User: The target is DNA topoisomerase III from Enterococcus faecium, possibly just one domain: MKAASEKQEAARHLGICPKCQEQEVLLYQKVAACTSEACDFKLWTTIAKKKLTATQLKEIIQNSRTSQPVKGLKGQKGSFEATIVLKEDFTTGFEFSEKKKTNFKKRTRRTTK

The starting design is a 94-residue minibinder: SSDEEEIAVLEFQIEIVDAEEVQAEEQKDALEDNIPELEDEIAAAGGGDAARIARINLKKFKKDLKKIPKKLKKIKKEKKKLKKLLKKVKARAS

Computed backbone of the complex, before any changes:
């Protein structure tokens, strides 16, 4: 249907590029890229083997982070959960919850030096 | 102890670097998949603005794919450094 094709094309537009702030980011099959020749901004649709939804991709482009931690991310030692953020160099990174860092802190003893 | 705290920090840093390595491998796969898809889009479109944009991003994606081996090498080198340091701190703490 023509209406479904227009909806699919509209869904490919993820918002104004956070790096150049002038051109839109267009969604391809496995990567979203700024449409400006002068800008190298990209956002990968699969991060740590987890495919992100269009909503999550828009959140990263518009707000520099997912609104919730993303579950089911895969590392070499198993699954983990993290908020996906844009770093200052406009690459993606992970922000871990205090819950995971609390396990490291529980192993710290109270010791006077 | 301060040794136990150092071990925990290093283990966490290694987890982060492991995730970065997985991510770089996913980026390689994504570029390898999208390049032929863009080539097909260009061939099908003939001319116009959509073909122009596809050619721009095809050029960018090919450039990015060429950078992946060096990116992976840096990540693996950092992971090796962290694992070596972790082993040293664990030996001192025992």
């Amino acid at each position: 249907m023509k209406a479904a094709s227009e909806k699919q094309e509209a869904a490919r537009h993820l918002g104004i590029c956070p790096k150049c702030q002038e051109q839109e980011v267009l969604l391809y099959q496995k990567v979203a890229a700024c449409t400006s020749e002068a800008c190298d901004f990209k956002l990968w649709t699969t991060i740590a083997k987890k495919k992100l939804t269009a909503t999550q991709l828009k959140e990263i482009i518009q707000n520099s982070r997912t609104s919730q931690p993303v579950k089911g991310l895969k590392g070499q030692k198993g699954s983990f959960e993290a908020t996906i953020v844009l770093k200052e160099d406009f690459t993606t990174g992970f922000e871990f919850s205090e819950k995971k860092k609390t396990n490291f802190k529980k192993r710290t003893r109270r010791t006077t030096k | 102890s301060s040794d136990e705290e150092e071990i925990a920090v290093l283990e966490f840093q290694i987890e982060i670097v492991d995730a970065e390595e997985v991510q770089a491998e996913e980026q390689k796969d994504a570029l390898e998949d999208n390049i032929p898809e863009l080539e097909d889009e260009i061939a099908a479109a003939g001319g116009g603005d959509a073909a122009r944009i596809a050619r721009i991003n095809l050029k960018k994606f090919k450039k990015d794919l060429k950078k992946i081996p060096k990116k992976l090498k840096k990540i693996k080198k950092e992971k090796k450094k962290l694992k070596k340091l972790l082993k040293k701190v664990k030996a001192r703490a025992s």

Where does it sit?

Advisor: Its first helix runs along the target's Phe104, Phe96, Phe80, Phe94, Trp44 and Lys30. Its second covers the target's Tyr28, Val31, Ala33, Lys42 and the stretch from Cys34 to Cys39. All structures and binding changes here are computed predictions, with nothing measured in a lab.

User: The binder's Glu37, in the first helix, grazes target Gln29. Does the E37F mutant gain or lose predicted affinity?

Advisor: Neither; predicted affinity is about unchanged. The ring rests against Gln29, and binder Asn57 gains a hydrogen bond to the backbone of target Cys34, but the starting design remains the current lead.

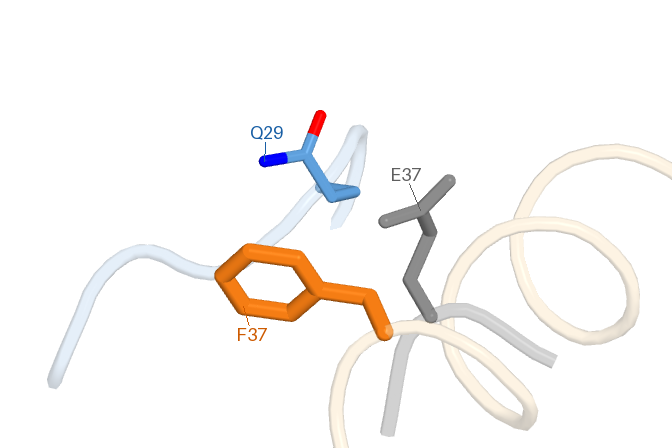
E37F beside target Gln29, with the old side chain gray, the new one orange and target residues blue. These views use one predicted model apiece and draw its polar contacts as dashes; the text goes by what most predictions agree on, which may be fewer bonds.

User: Binder Glu4 has no lasting hold on the target. Would E4Q leave predicted binding unaffected?

Advisor: Yes, essentially. Gln4 is just as uninvolved. Elsewhere, binder Glu26 gains a hydrogen bond to target Lys49's backbone, while binder Phe12 leaves target Phe104.

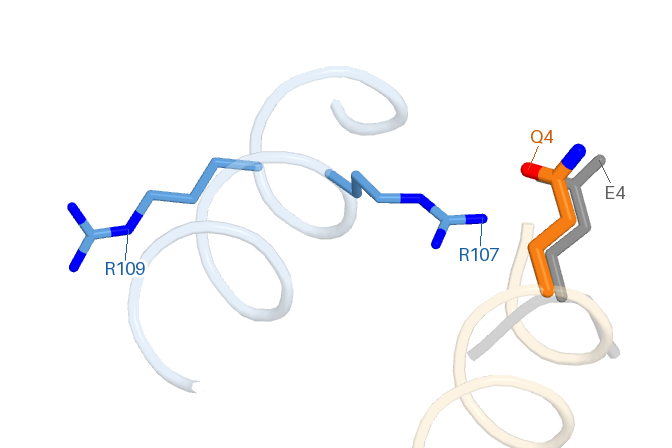
E4Q with target Arg107 and Arg109.

User: Ile53, in the binder's second helix, lies against target Thr35. Does I53H leave modelled affinity intact?

Advisor: Yes, it is intact. Histidine keeps that contact, so a more polar side chain seems acceptable. Binder Glu41 also forms a salt bridge with target Arg12, and the Asn57 bond to Cys34 reappears.

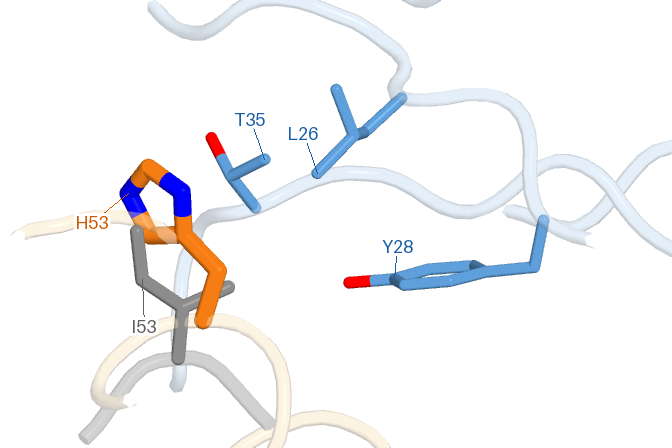
I53H with target Leu26, Tyr28 and Thr35.

User: Binder Ala43 makes no regular target contact. Is predicted binding enhanced by A43K?

Advisor: No, it is essentially unaltered. The lysine finds no partner, although the binder shifts and its Phe12 meets target Thr108.

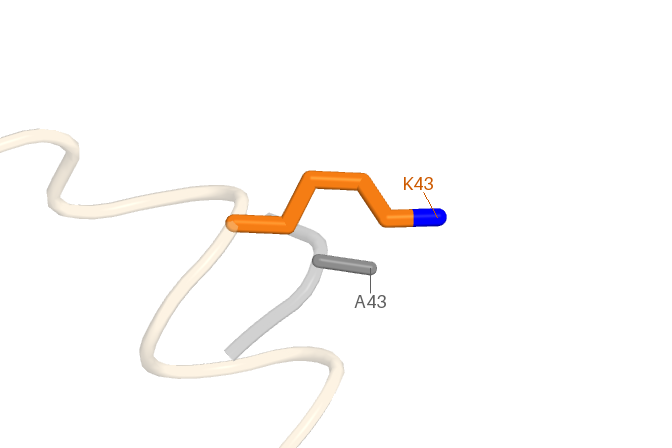
A43K, with no target residue near enough to draw.

User: Binder Phe12 touches target Phe96 and Phe104, while binder Glu21 has no firm contact. What's the likely effect of F12L with E21S?

Advisor: Likely no real change in predicted binding. Leu12 retains only Phe96, Ser21 brushes target Gln76, and binder Glu26 bonds to the backbone of target Ala48 and Lys49.

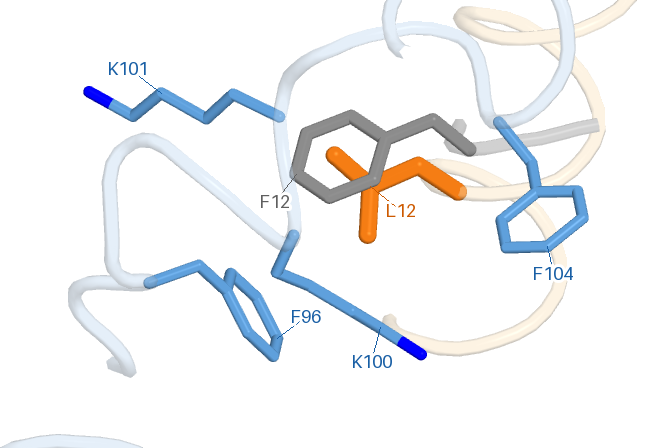
F12L with target Phe96, Lys100, Lys101 and Phe104.

User: Binder Glu5 sits outside the interface. Does E5R gain or lose computed affinity?

Advisor: Neither, by the predictions. Arg5 stays unengaged, which probably makes the charge reversal harmless. Binder Phe12 again lets go of target Phe104.

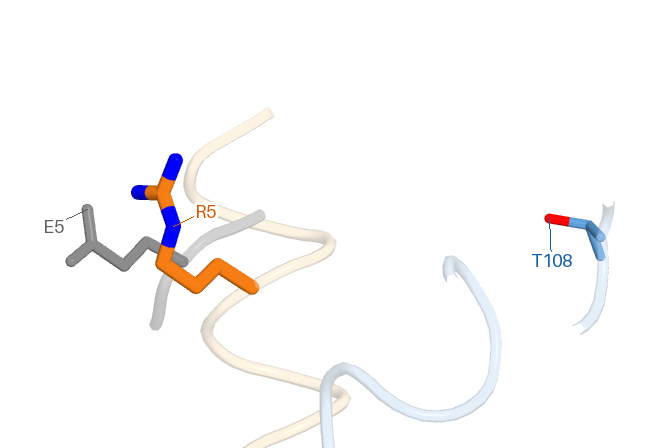
E5R with target Thr108.

User: Binder Ile56 and Lys60 both touch target Glu37, and Lys60 hydrogen-bonds to the backbone of target Cys34, Ser36 and Cys39. Would I56L with K60N leave predicted binding unaffected?

Advisor: No, it is predicted to drop, so the edits are discarded. Leu56 keeps its contact, but Asn60 only skims target Cys39 and Lys42. The binder shifts, and its Phe12 loses target Phe104. Lysine's long, charged arm suits a cluster of backbone carbonyls that asparagine probably cannot reach, though this mutant doesn't separate the two edits.

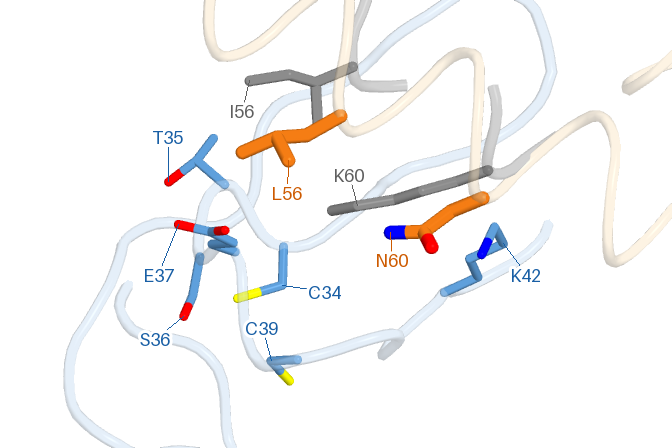
K60N and I56L with target Cys34, Thr35, Ser36, Glu37, Cys39 and Lys42.

User: Back to binder Phe12, against target Phe96 and Phe104. Does F12V leave modelled affinity intact?

Advisor: Yes, about intact. Valine holds neither ring, and the binder moves, gaining the salt bridge from its Glu41 to target Arg12 and losing its Phe61 contact with target Lys42. The ring at position 12 appears dispensable here.

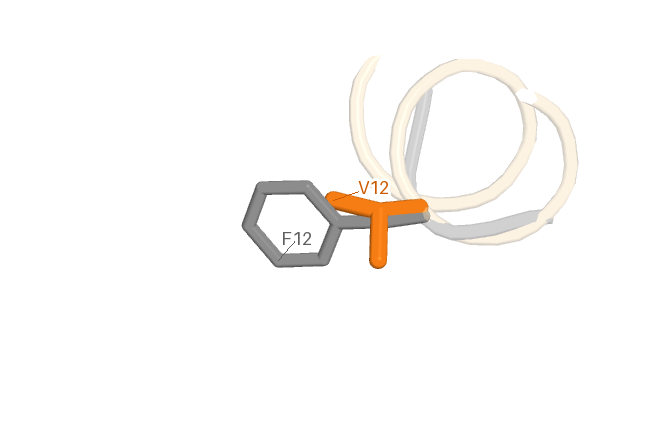
F12V, with the old binder overlaid on the new pose and no target residue near enough to draw.

User: Binder Glu15, in the first helix, has no stable target contact. Is predicted binding enhanced by E15F?

Advisor: Yes, enhanced, and this mutant becomes the current lead. Phe15 settles against target Phe80 and Phe96, plausibly because a ring can bury aromatic surface that a charged glutamate suits poorly. The Glu26 bond to target Lys49 also returns, but it has accompanied neutral edits too.

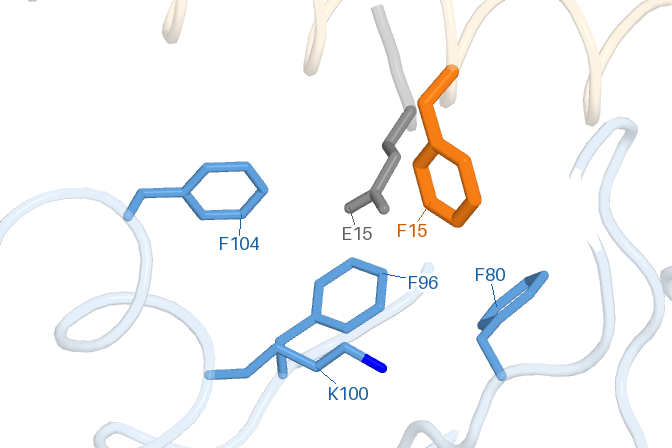
E15F with target Phe80, Phe96, Lys100 and Phe104.

User: Binder Ala30 touches target Lys30 and Trp44, while binder Ala54 has no steady partner. What's the likely effect of A30L with A54G?

Advisor: Likely no real change in modelled binding. Leu30 additionally reaches target Thr46, and Gly54 grazes target Tyr28. Other contacts form, including a hydrogen bond from binder Gln23 to target Thr92, but binder Asp33 loses its salt bridge to target Lys30. Gains and losses may cancel.

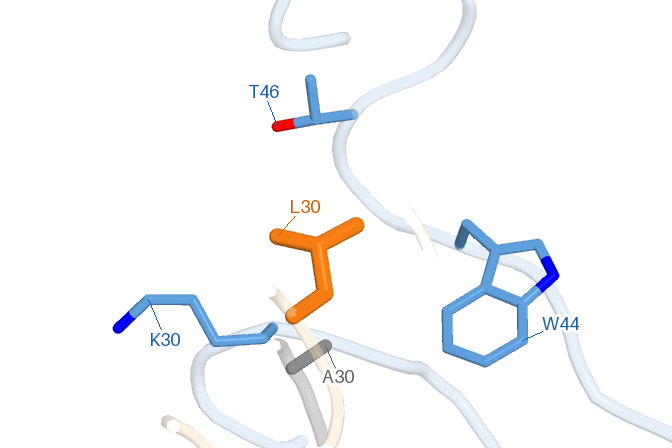
A30L with target Lys30, Trp44 and Thr46.

User: Binder Asn34 hydrogen-bonds to target Lys30's backbone, and binder Lys70 is away from the interface. Does N34D with K70A gain or lose predicted affinity?

Advisor: It gains predicted affinity, and both edits join the current lead. Asp34 nestles against target Gln29, Lys30 and Val31, bonding to the backbone of the last two. Binder Val22 also contacts target Ala48, while Ala70 stays unengaged. A carboxylate is well suited to accepting bonds from consecutive backbone NH groups, a plausible explanation, although neither edit is tested alone.

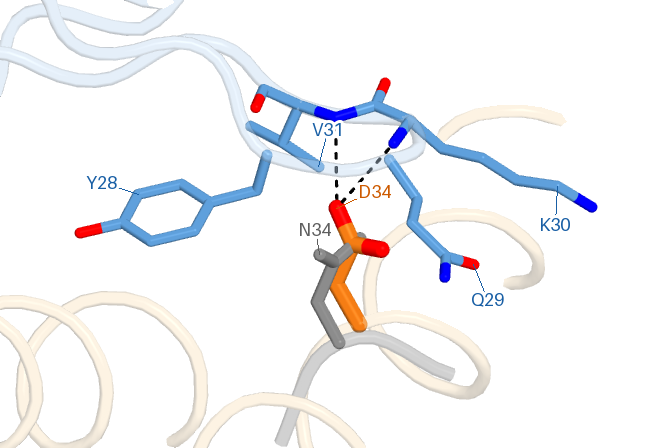
N34D with target Tyr28, Gln29, Lys30 and Val31.

User: Ile75, in the binder's second helix, doesn't engage the target. Would I75V leave computed binding unaffected?

Advisor: Yes, essentially unaffected in the model. Val75 is equally detached, though binder Gln23 slips off target Phe94.

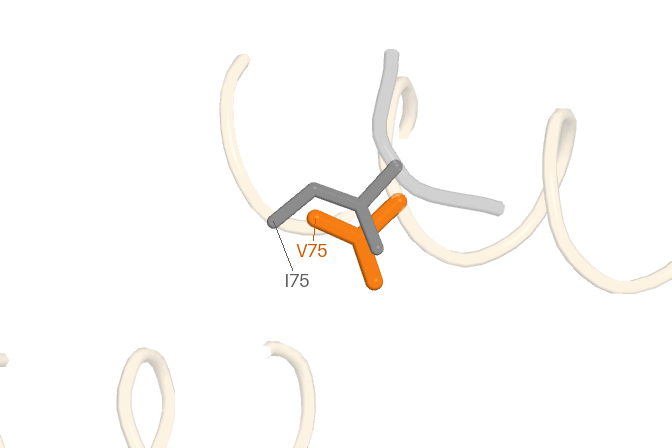
I75V, with no target residue near enough to draw.

User: Binder Glu21 now brushes target Gln76, and binder Asp64 has a salt bridge to target Lys42. Does E21D with D64S leave predicted affinity intact?

Advisor: Yes, it is intact. Asp21 hydrogen-bonds to Gln76, Ser64 to Lys42, and the bridge from binder Glu41 to target Arg12 appears. These polar contacts may make up for the lost charge pair.

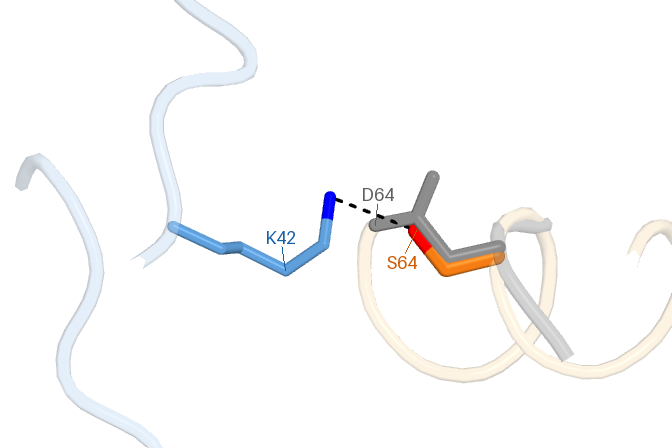
D64S with target Lys42.

User: Phe61, in the binder's second helix, lies against target Tyr28, Val31 and Ala33. Is predicted binding enhanced by F61H?

Advisor: No, it is greatly diminished, and the current lead keeps phenylalanine. His61 makes only glancing contact with Val31. Binder Val22 also loses target Ala48, and binder Ile53 loses target Thr35. A smaller, polar ring probably cannot cover this hydrophobic patch, which seems to anchor the binder.

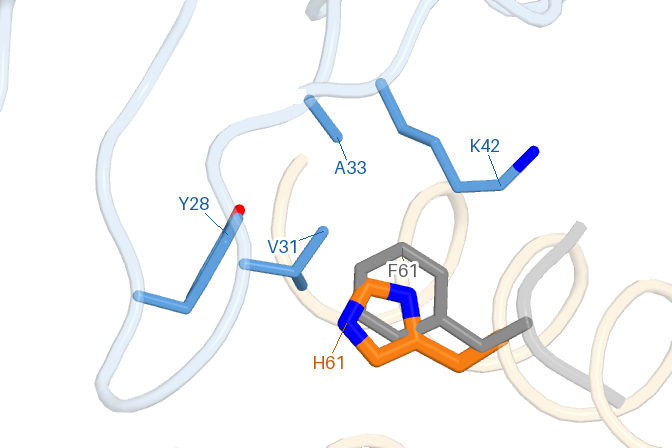
F61H with target Tyr28, Val31, Ala33 and Lys42.

User: In the current lead, binder Glu37 rests against target Gln29. What's the likely effect of E37F on this background?

Advisor: Likely a gain in predicted binding, and it is carried forward. Phe37 lies on Gln29, binder Glu41 bridges to target Arg12, and binder Asp34 loses some contact with target Lys30. The same edit was neutral earlier, and that bridge also occurs in neutral mutants, so the contacts don't fully explain this. Perhaps removing a negative charge helps once Asp34 sits a helical turn away.

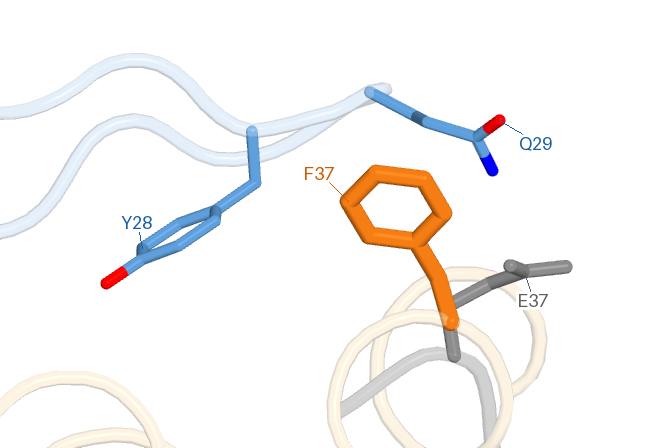
E37F with target Tyr28 and Gln29.

User: Binder Glu4 still has no consistent contact. Does E4K gain or lose modelled affinity?

Advisor: Neither; modelled affinity holds. Lys4 finds no partner either. Negative, neutral and positive side chains all fare alike here, as expected outside the interface.

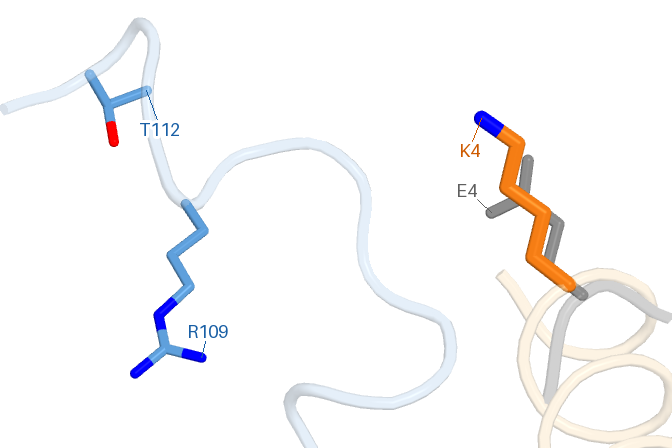
E4K with target Arg109 and Thr112.

User: Binder Ala8 skims target Phe104 and Lys105, and binder Asp33 pairs with target Lys30. Would A8L with D33E leave predicted binding unaffected?

Advisor: Yes, essentially. Leu8 makes no lasting contact, and Glu33 preserves the salt bridge, suggesting that the flexible lysine accommodates either acid.

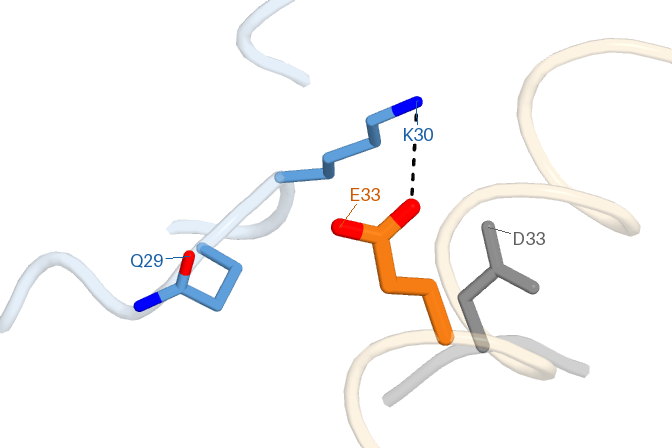
D33E with target Gln29 and Lys30.

User: Binder Glu11 lightly touches target Phe104. Does E11L leave computed affinity intact?

Advisor: Yes, computed affinity is intact. Leu11 takes no hold on the target, so its hydrophobic surface apparently goes unused.

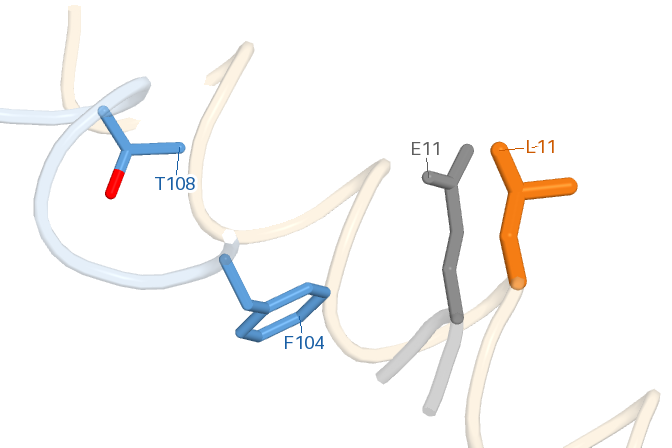
E11L with target Phe104 and Thr108.

User: Ala19, in the binder's first helix, touches target Phe80 and Phe94. Is predicted binding enhanced by A19V?

Advisor: Yes, enhanced, and the mutant becomes the current lead. Val19 meets the same rings, and its extra methyl groups probably fill the space more snugly. Binder Gln23 also trades contact with target Ile47 for a hydrogen bond to target Ala48's backbone.

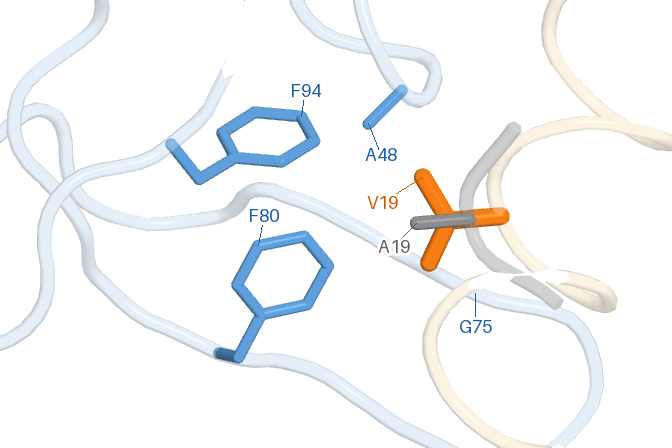
A19V with target Ala48, Gly75, Phe80 and Phe94.

User: Which design is best overall?

Advisor: That one, carrying E15F, A19V, N34D, E37F and K70A. Its modelled interface is confident, and it is predicted to bind far better than the start: SSDEEEIAVLEFQIFIVDVEEVQAEEQKDALEDDIPFLEDEIAAAGGGDAARIARINLKKFKKDLKKIPAKLKKIKKEKKKLKKLLKKVKARAS

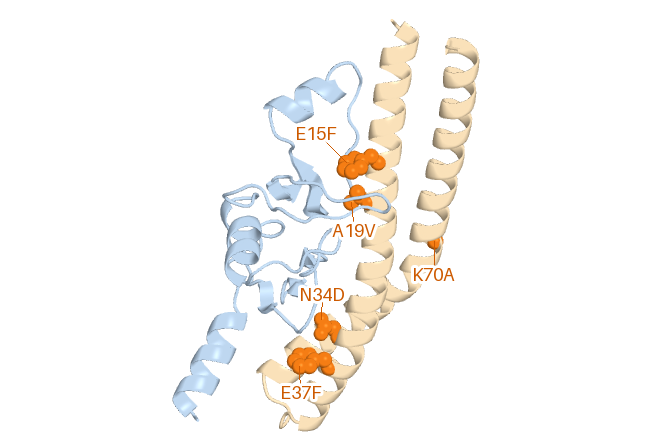
The final complex, with the target pale blue, the binder pale orange and side chains that differ from the start as orange spheres.

User: What does this target want from a binder?

Advisor: The predictions favor hydrophobic coverage of two patches: binder Phe15 and Val19 against the target's Phe80, Phe94 and Phe96, and binder Phe61 against its Tyr28, Val31 and Ala33. They also favor side chains that bond to exposed target backbone, namely binder Asp34 at target residues 29 to 31 and binder Lys60 at Cys34, Ser36 and Cys39, though evidence for both comes from paired edits. Phenylalanine at binder position 37, over target Gln29, helps only on the improved background.

The changes to avoid are a polar ring at binder position 61 and, probably, a short side chain at 60. Binder positions 12 and 53 tolerate substitution, and either acid serves at 33. Changing charge away from the interface, or adding hydrophobic bulk that never engages the target, brings no clear predicted benefit on its own.